# Nanobody design against an XRE family transcriptional regulator

The target is an XRE family transcriptional regulator from Paenibacillus mucilaginosus.

Target sequence: MVGVKKAVIKKEVLLSEMKRKKVLSMKELASNTGISQSTLSLIMNGKRSPGSKVIGSMIAYFECSFERLFFYDTPLTKVNNK

Starting nanobody, numbered sequentially along the chain: QVQLVESGGGLVQAGGSLRLSCAASGRTDDIDSTGWFRQAPGKEREIVGAIIWILGSTYYADSVRGRVTISRDYAQNTVYLQMNSLKPEDTAVYYCAASELLYIELLLREANYDYWGQGTQVTVSS

This is the structural model for those sequences.
Amino acid sequence: MVGVKKAVIKKEVLLSEMKRKKVLSMKELASNTGISQSTLSLIMNGKRSPGSKVIGSMIAYFECSFERLFFYDTPLTKVNNK
Amino acid sequence: QVQLVESGGGLVQAGGSLRLSCAASGRTDDIDSTGWFRQAPGKEREIVGAIIWILGSTYYADSVRGRVTISRDYAQNTVYLQMNSLKPEDTAVYYCAASELLYIELLLREANYDYWGQGTQVTVSS
């Protein structure tokens, strides 16, 4: 298992995108994306990393890139590019 | 179904401090924001401040600006209202309230809160 990555949601960007879509609550987001309210809560509290299903649902709903809403937690600060 | 319980009220001398607590239980996934309100005798209930749980963003009414701080504890599902430099005009029943709404501009109105605590009395003696 080389380079285990975990996705992290950009919470400020998420709320900005929700506001653009006029989504007023996490309950409404859950309903609109099919992601359970408890899963969203665990992700927002940092107790769970968003998995591929959550990431896919969010990207599809907001019609944005992965990099708009997420980044990967990387254990190395720099890697030499060749 | 969410229950909110305030604690920490009491009698305090002017210039003193109090920390109010608002403990949430039940289906706490249904709330994403907490507001603090107060009602002085003969006055309408007014907002003191609010917090958005996800970001920790806060709002404070001008009447308490610089004297109060709202914070949260996710592990205990509790929101705190720290009040400093208390004045006799801060005497009121203080209520916590919870909402599923995520934007400060919507949280300024008590009608947008779905769950309310019973209130706790704060009395500031001169």

Every complex described here is a computer model, and every binding outcome is a prediction rather than a measurement.

## Trial 1

In the binder's CDR3, L102 lies against target M18, S25 and M26 and forms a backbone hydrogen bond with target L24. Y103 rests on target K19 and L24 and hydrogen-bonds to the backbone of K19 and V23, while L106 grazes L24. What do L102->K, Y103->I and L106->R do together?

The variant ranks far worse than the parent, the best design so far. It cannot be placed reliably on the target. Adding positive charges beside a largely hydrophobic patch bordered by target K19 is a plausible cause.

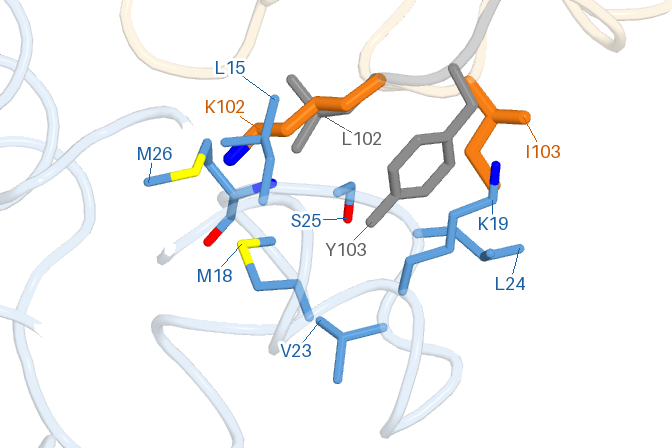
L102->K and Y103->I laid onto the parent's pose near target M18, K19, L24 and M26, with old side chains gray, new ones orange and target residues blue. These views use one predicted model apiece and draw its polar contacts as dashes; the text follows the consensus of the predictions, so the two can differ.

## Trial 2

Binder L55, in CDR2, sits against K11, E12 and L15 of a target helix. Binder E100 touches target S25, and Y103 spans target K19 and L24. How does the combination L55->V, E100->D and Y103->N fare?

Predicted affinity decreases. V55 and D100 keep the same partners, but N103 hardly reaches target K19, and binder E105 loses its salt bridge to that lysine. Removing the ring probably contributes.

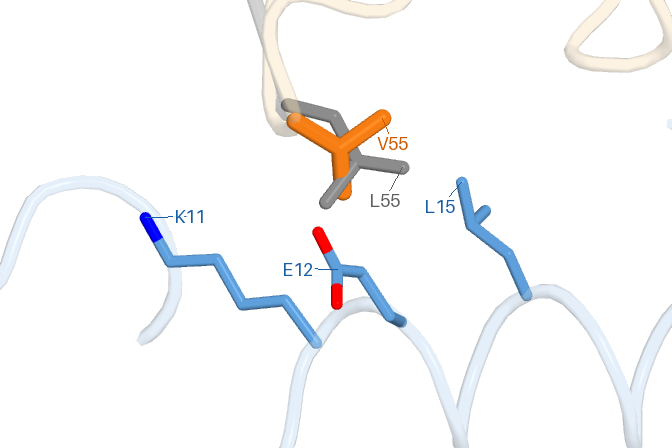
L55->V beside target K11, E12 and L15.

## Trial 3

Binder L101, in CDR3, leans on target L24. What follows from L101->Y?

The variant is predicted to bind more weakly. Y101 still touches target L24, and binder D32 even gains a hydrogen bond to the backbone of target M26, so the contacts do not explain the decline.

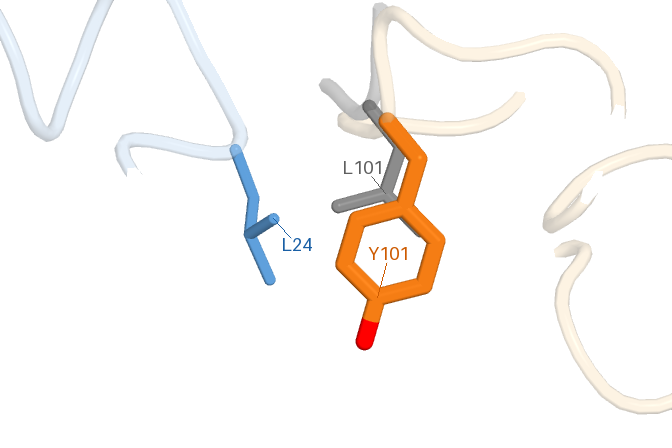
L101->Y beside target L24.

## Trial 4

Binder S33 in CDR1, I52 in CDR2 and I104 in CDR3 make no lasting contact with the target. What is the effect of S33->G, I52->T and I104->L?

Predicted affinity increases, and this variant becomes the parent. The new residues also stay off the target, but other contacts shift. Binder D32 bonds to the backbone of target M26, and L102 trades target M18 for L24. Binder I54 loses its backbone hydrogen bond to target K11, and E100 eases away from target S25. The replacements may reshape the loops, though none can be credited alone.

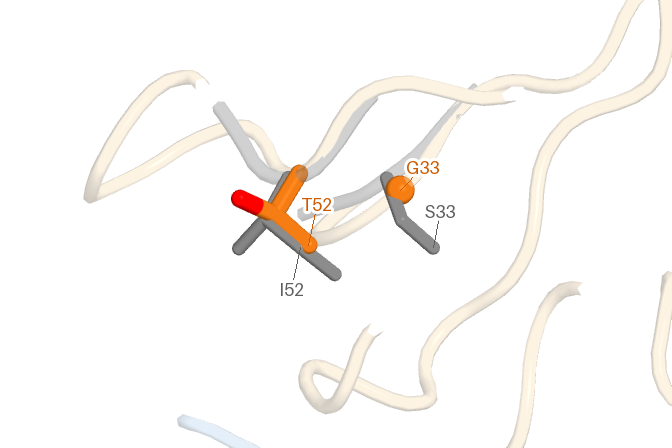
S33->G and I52->T, with no target residue close enough to draw.

## Trial 5

Binder D29, in CDR1, hydrogen-bonds to target Q37 and S41. L102 now lies among target L15, L24, S25 and M26, and Y103 covers target K19 and L24. Where do D29->M, L102->V and Y103->D leave the design?

It ranks about the same, so the parent stays. M29 holds target Q37 but not S41, and V102 keeps the backbone bond to target L24. D103 gives up the ring's contacts and forms a salt bridge with target K19, while binder E105 loses its own. Gains and losses may cancel.

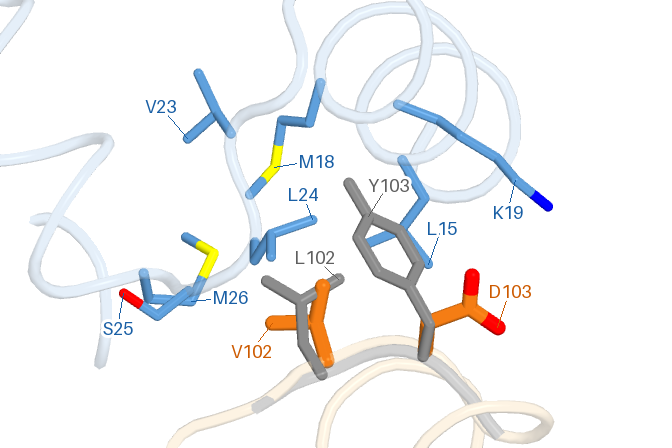
L102->V and Y103->D near target L15, K19, L24 and M26.

## Trial 6

Binder I54, in CDR2, nestles against target K11, L15, M26 and M44. E100 skims target L24, S25 and K27, and Y103 lies over target K19 and L24. What happens with I54->L, E100->D and Y103->E?

The variant is predicted to bind much more weakly. L54 misses target M26, and D100 touches S25. E103 touches target K19 without a salt bridge, and binder E105 loses that bridge too. Thinner hydrophobic coverage and the lost charge pair probably both matter.

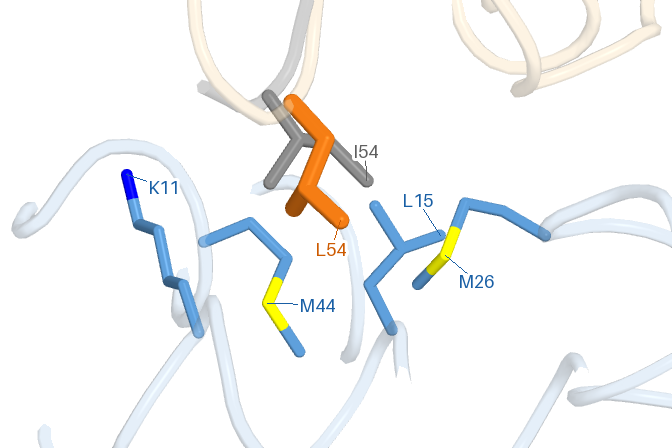
I54->L among target K11, L15, M26 and M44.

## Trial 7

Binder L102 contacts target L15, L24, S25 and M26, with its backbone bonded to that of L24. What does L102->V do by itself?

This design ranks better and is carried forward. Valine keeps all the same partners, so the contacts alone do not explain the gain. Its compact, beta-branched side chain may suit the backbone shape needed to pair with target L24. The result also suggests that the other replacements in trial 5 together offset a benefit from valine.

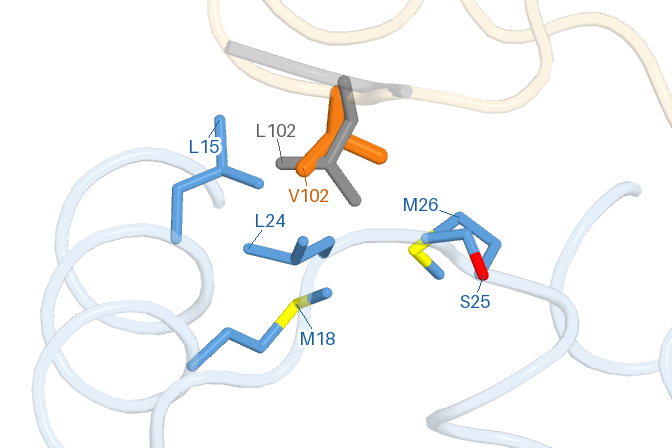
L102->V among target L15, M18, L24, S25 and M26.

## Trial 8

Binder Y103 rests on target K19 and L24 and hydrogen-bonds to the backbone of K19 and V23. How does Y103->W compare?

Predicted affinity decreases. W103 adds target M18 but lacks the tyrosine's hydrogen bonds, and in the binder's CDR1, D29 loosens against target Q37 and D32 loses its bond to target M26. The bulkier ring may nudge the whole binder out of position.

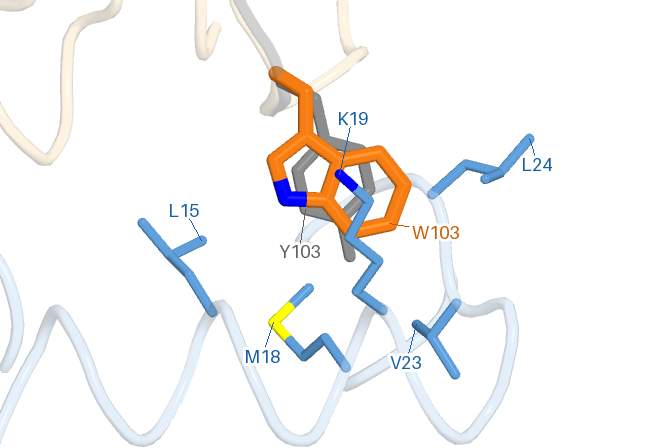
Y103->W near target M18, K19, V23 and L24.

## Trial 9

Binder D32 touches target M26 and bonds to its backbone. I54 meets target K11, L15, M26 and M44, and Y103 sits on target K19 and L24. What comes of D32->L, I54->V and Y103->W?

The variant ranks far worse, and no dependable binding position emerges. Tryptophan is already unfavorable alone, and altering two of the binder's contacts with target M26 may compound the problem.

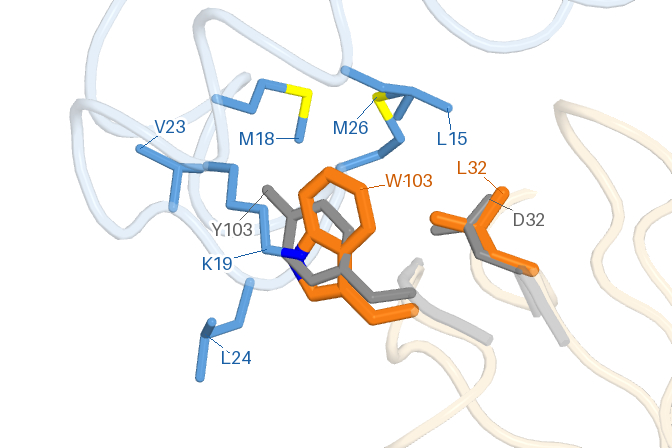
Y103->W and D32->L near target K19, L24 and M26.

## Trial 10

Binder L55 lies along target K11, E12 and L15. What does L55->I change?

Predicted affinity is essentially unchanged, and the parent is kept. I55 touches the same residues. Binder I54 regains its backbone bond to target K11, while framework residue Y74 leaves target N45. This site seems to accept either shape of an equally sized hydrophobic side chain.

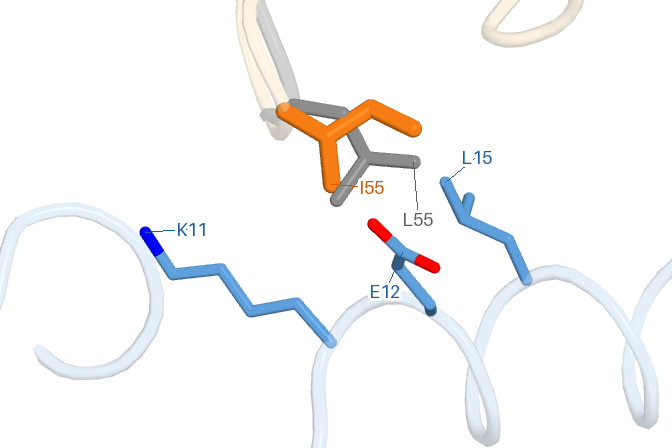
L55->I beside target K11, E12 and L15.

## Trial 11

Binder Y103 covers target K19 and L24, E105 forms a salt bridge with K19, and L106 brushes L24. How do Y103->L, E105->S and L106->N perform?

Predicted affinity decreases sharply. L103 touches only target K19, S105 is out of contact, and N106 just grazes L24. Binder D32 also loses its bond to target M26. Losing both the ring and the charge pair around target K19 is the likely cause.

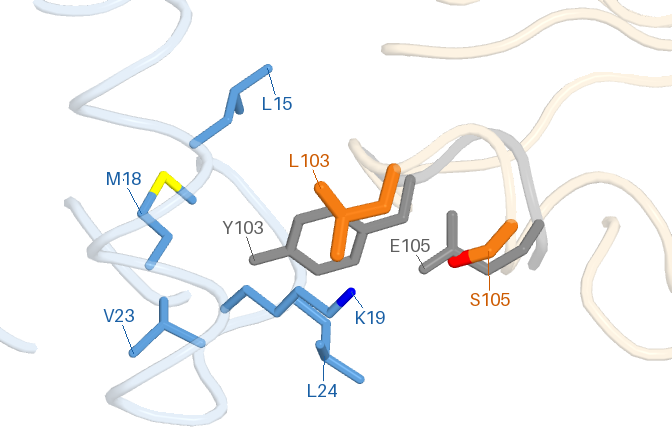
Y103->L and E105->S near target K19, V23 and L24.

## Trial 12

Binder L55 touches a basic, an acidic and a hydrophobic residue: target K11, E12 and L15. What is the result of L55->K?

The variant is predicted to bind more weakly. K55 forms a salt bridge with target E12 and still touches L15, but leaves K11. Binder I54 gains a backbone bond to target K11, while D32 loses its bond to M26. A charge pair beside another lysine apparently does not make up for leucine's hydrophobic fit.

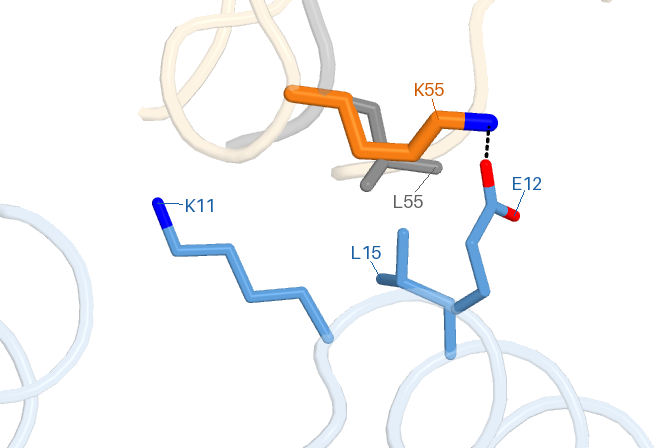
L55->K beside target K11, E12 and L15.

## Trial 13

Binder D30, in CDR1, hydrogen-bonds to target Q37. L101 rests against target L24, which L106 only skims. What do D30->F, L101->I and L106->I bring?

The design ranks worse. F30 touches target Q37 without a hydrogen bond, and neighboring D29 loses hold of both Q37 and S41. I101 and I106 scarcely reach target L24. Although binder Y103 gains a bond to the backbone of target L15, the loss of CDR1's polar contacts probably outweighs it.

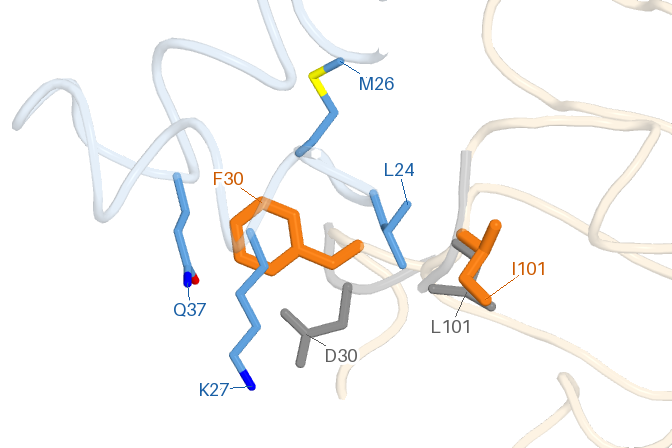
D30->F and L101->I near target L24, M26, K27 and Q37.

## Trial 14

Binder D32 lies against target M26 and hydrogen-bonds to its backbone. What does reversing the charge with D32->R do?

Predicted affinity decreases. R32 still touches target M26 but without the hydrogen bond, and binder D29 loses its contacts with target Q37 and S41. Binder L106 settles against target L24. The long, positive side chain may push CDR1 away from its partners.

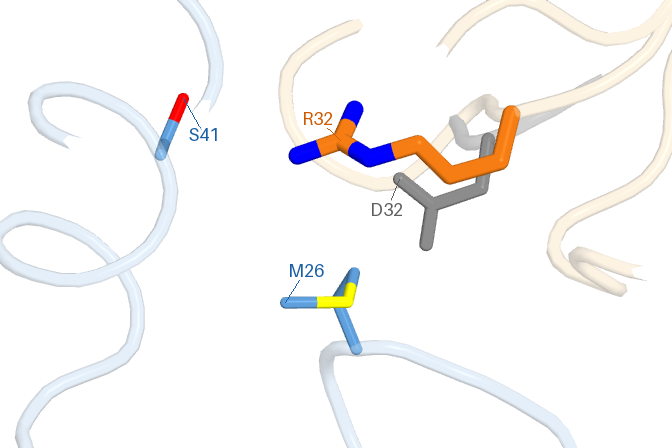
D32->R near target M26 and S41.

## Trial 15

Binder D29 hydrogen-bonds to target Q37 and S41, L55 lies on target K11, E12 and L15, and L106 grazes target L24. How do D29->P, L55->M and L106->P turn out?

The variant is predicted to bind more weakly. P29 keeps the backbone bond to target Q37 but loses the bond to S41, M55 keeps leucine's partners, and P106 is off the target. Binder Y103 gains a bond to target L15, but the D32 bond to target M26 and the E105 salt bridge to target K19 disappear. The prolines may distort their loops.

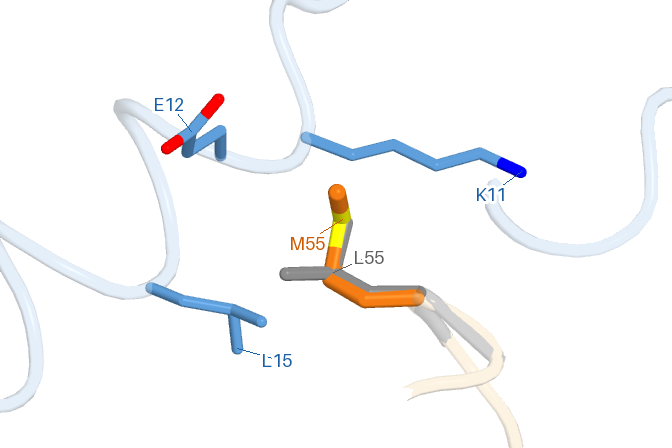
L55->M beside target K11, E12 and L15.

## Trial 16

Binder G33 is off the target. V102 sits among target L15, L24, S25 and M26, and Y103 lies on target K19 and L24, bonding to the backbone of K19 and V23. What follows from G33->S, V102->A and Y103->F?

The design ranks far worse. S33 makes no contact, and A102 retains only the backbone bond to target L24. F103 loses the hydrogen bonds but touches target L15, K19 and L24. The space left by alanine is a likely culprit, though the replacements are not separated here.

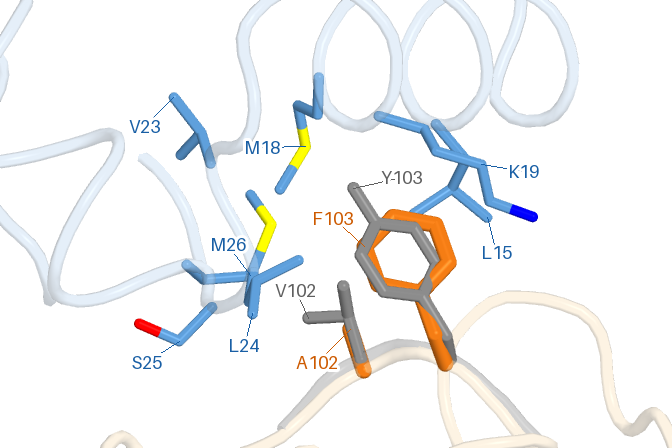
Y103->F and V102->A near target L15, K19, L24 and M26.

## Trial 17

Binder L106 makes only glancing contact with target L24. How does L106->Y fare?

It ranks level with the parent, which stays. Y106 makes fuller contact with target L24, but binder V102 loses target M26, so one contact may simply be traded for another.

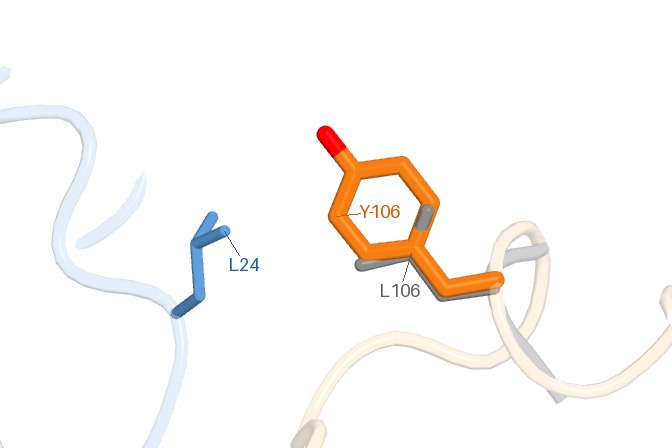
L106->Y beside target L24.

## Trial 18

Binder D32 touches and hydrogen-bonds to target M26, while T34, also in CDR1, is off the target. Y103 rests on target K19 and L24 and bonds to the backbone of K19 and V23. What is the effect of D32->G, T34->N and Y103->F?

The variant is predicted to bind more tightly and becomes the parent. Neither G32 nor N34 holds the target, but F103 lies against target L15, M18, K19 and L24. Binder framework residue R72 gains a hydrogen bond to target N45, and L106 closes on target L24, while D29 loosens against Q37.

Broader hydrophobic contact may outweigh the lost hydrogen bonds, though no replacement is isolated. Phenylalanine is evidently tolerated in this setting, which points further toward alanine, or the restored serine, in trial 16.

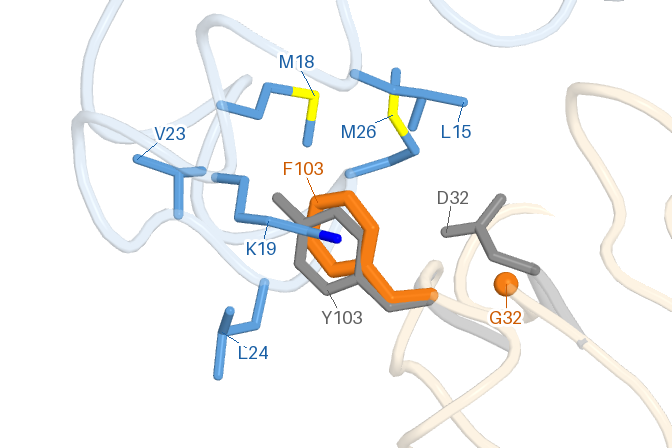
Y103->F and D32->G near target L15, M18, K19, L24 and M26.

## Trial 19

Binder D30 hydrogen-bonds to target Q37. In CDR2, W53 has no lasting contact, and I54 meets target K11, L15, M26 and M44. Where do D30->N, W53->Y and I54->V lead?

Predicted affinity stays about the same, and the parent is retained. N30 keeps the bond to target Q37, Y53 stays off the target, and V54 no longer reaches target M26. Binder R27 gains a bond to target Q37, while D29 draws closer to Q37 but loses its bond to S41. These conservative changes appear to balance out.

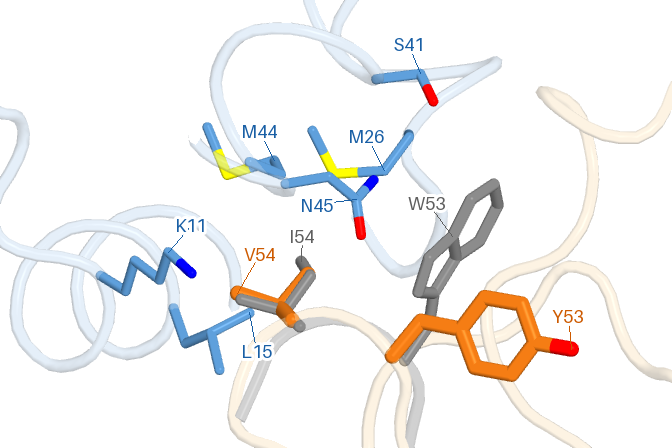
I54->V and W53->Y near target K11, L15, M26, M44 and N45.

## The best design and what the target wants

The best design comes from trial 18. It ranks far better than the start and has a confidently modeled interface. It carries S33->G, I52->T and I104->L from trial 4, L102->V from trial 7, and D32->G, T34->N and Y103->F from trial 18.

Final sequence: QVQLVESGGGLVQAGGSLRLSCAASGRTDDIGGNGWFRQAPGKEREIVGAITWILGSTYYADSVRGRVTISRDYAQNTVYLQMNSLKPEDTAVYYCAASELVFLELLLREANYDYWGQGTQVTVSS

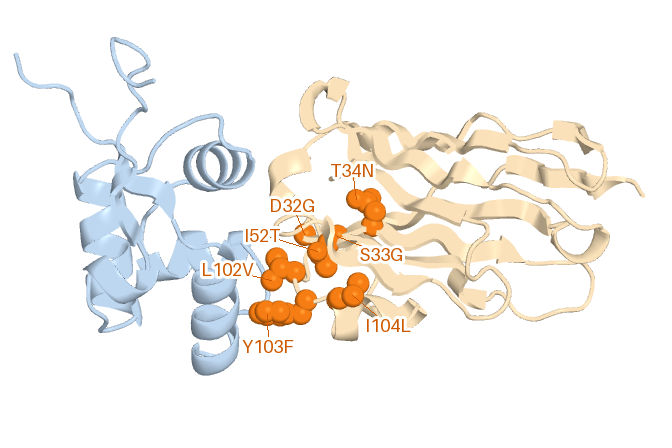
The whole final complex, with the target pale blue, the binder pale orange and side chains that differ from the start as orange spheres.

The predictions favor hydrophobic side chains of the right size over target L15, M18, L24, M26 and M44. In the binder's CDR3, that means leucine at 101, valine at 102 with its backbone bonded to target L24, and a single aromatic ring at 103, phenylalanine in the best design. In CDR2, it means isoleucine at 54, with valine tolerated in one combination, and leucine or isoleucine at 55.

Around this core, the favored designs keep polar contacts. Binder D29 and D30 (or N30) bond to target Q37, D29 also bonds to S41, and E105 pairs with target K19. In the best design, framework R72 and Y74 meet target N45. Several of its replacements never touch the target, so loop shape probably matters too.

The predictions argue against tyrosine at binder position 101, tryptophan at 103, lysine at 55 and arginine at 32. With less certainty, because they are tested only in combinations, they also disfavor alanine or lysine at 102, nonaromatic residues at 103, phenylalanine at 30, prolines at 29 and 106, and removal of the acid at 105.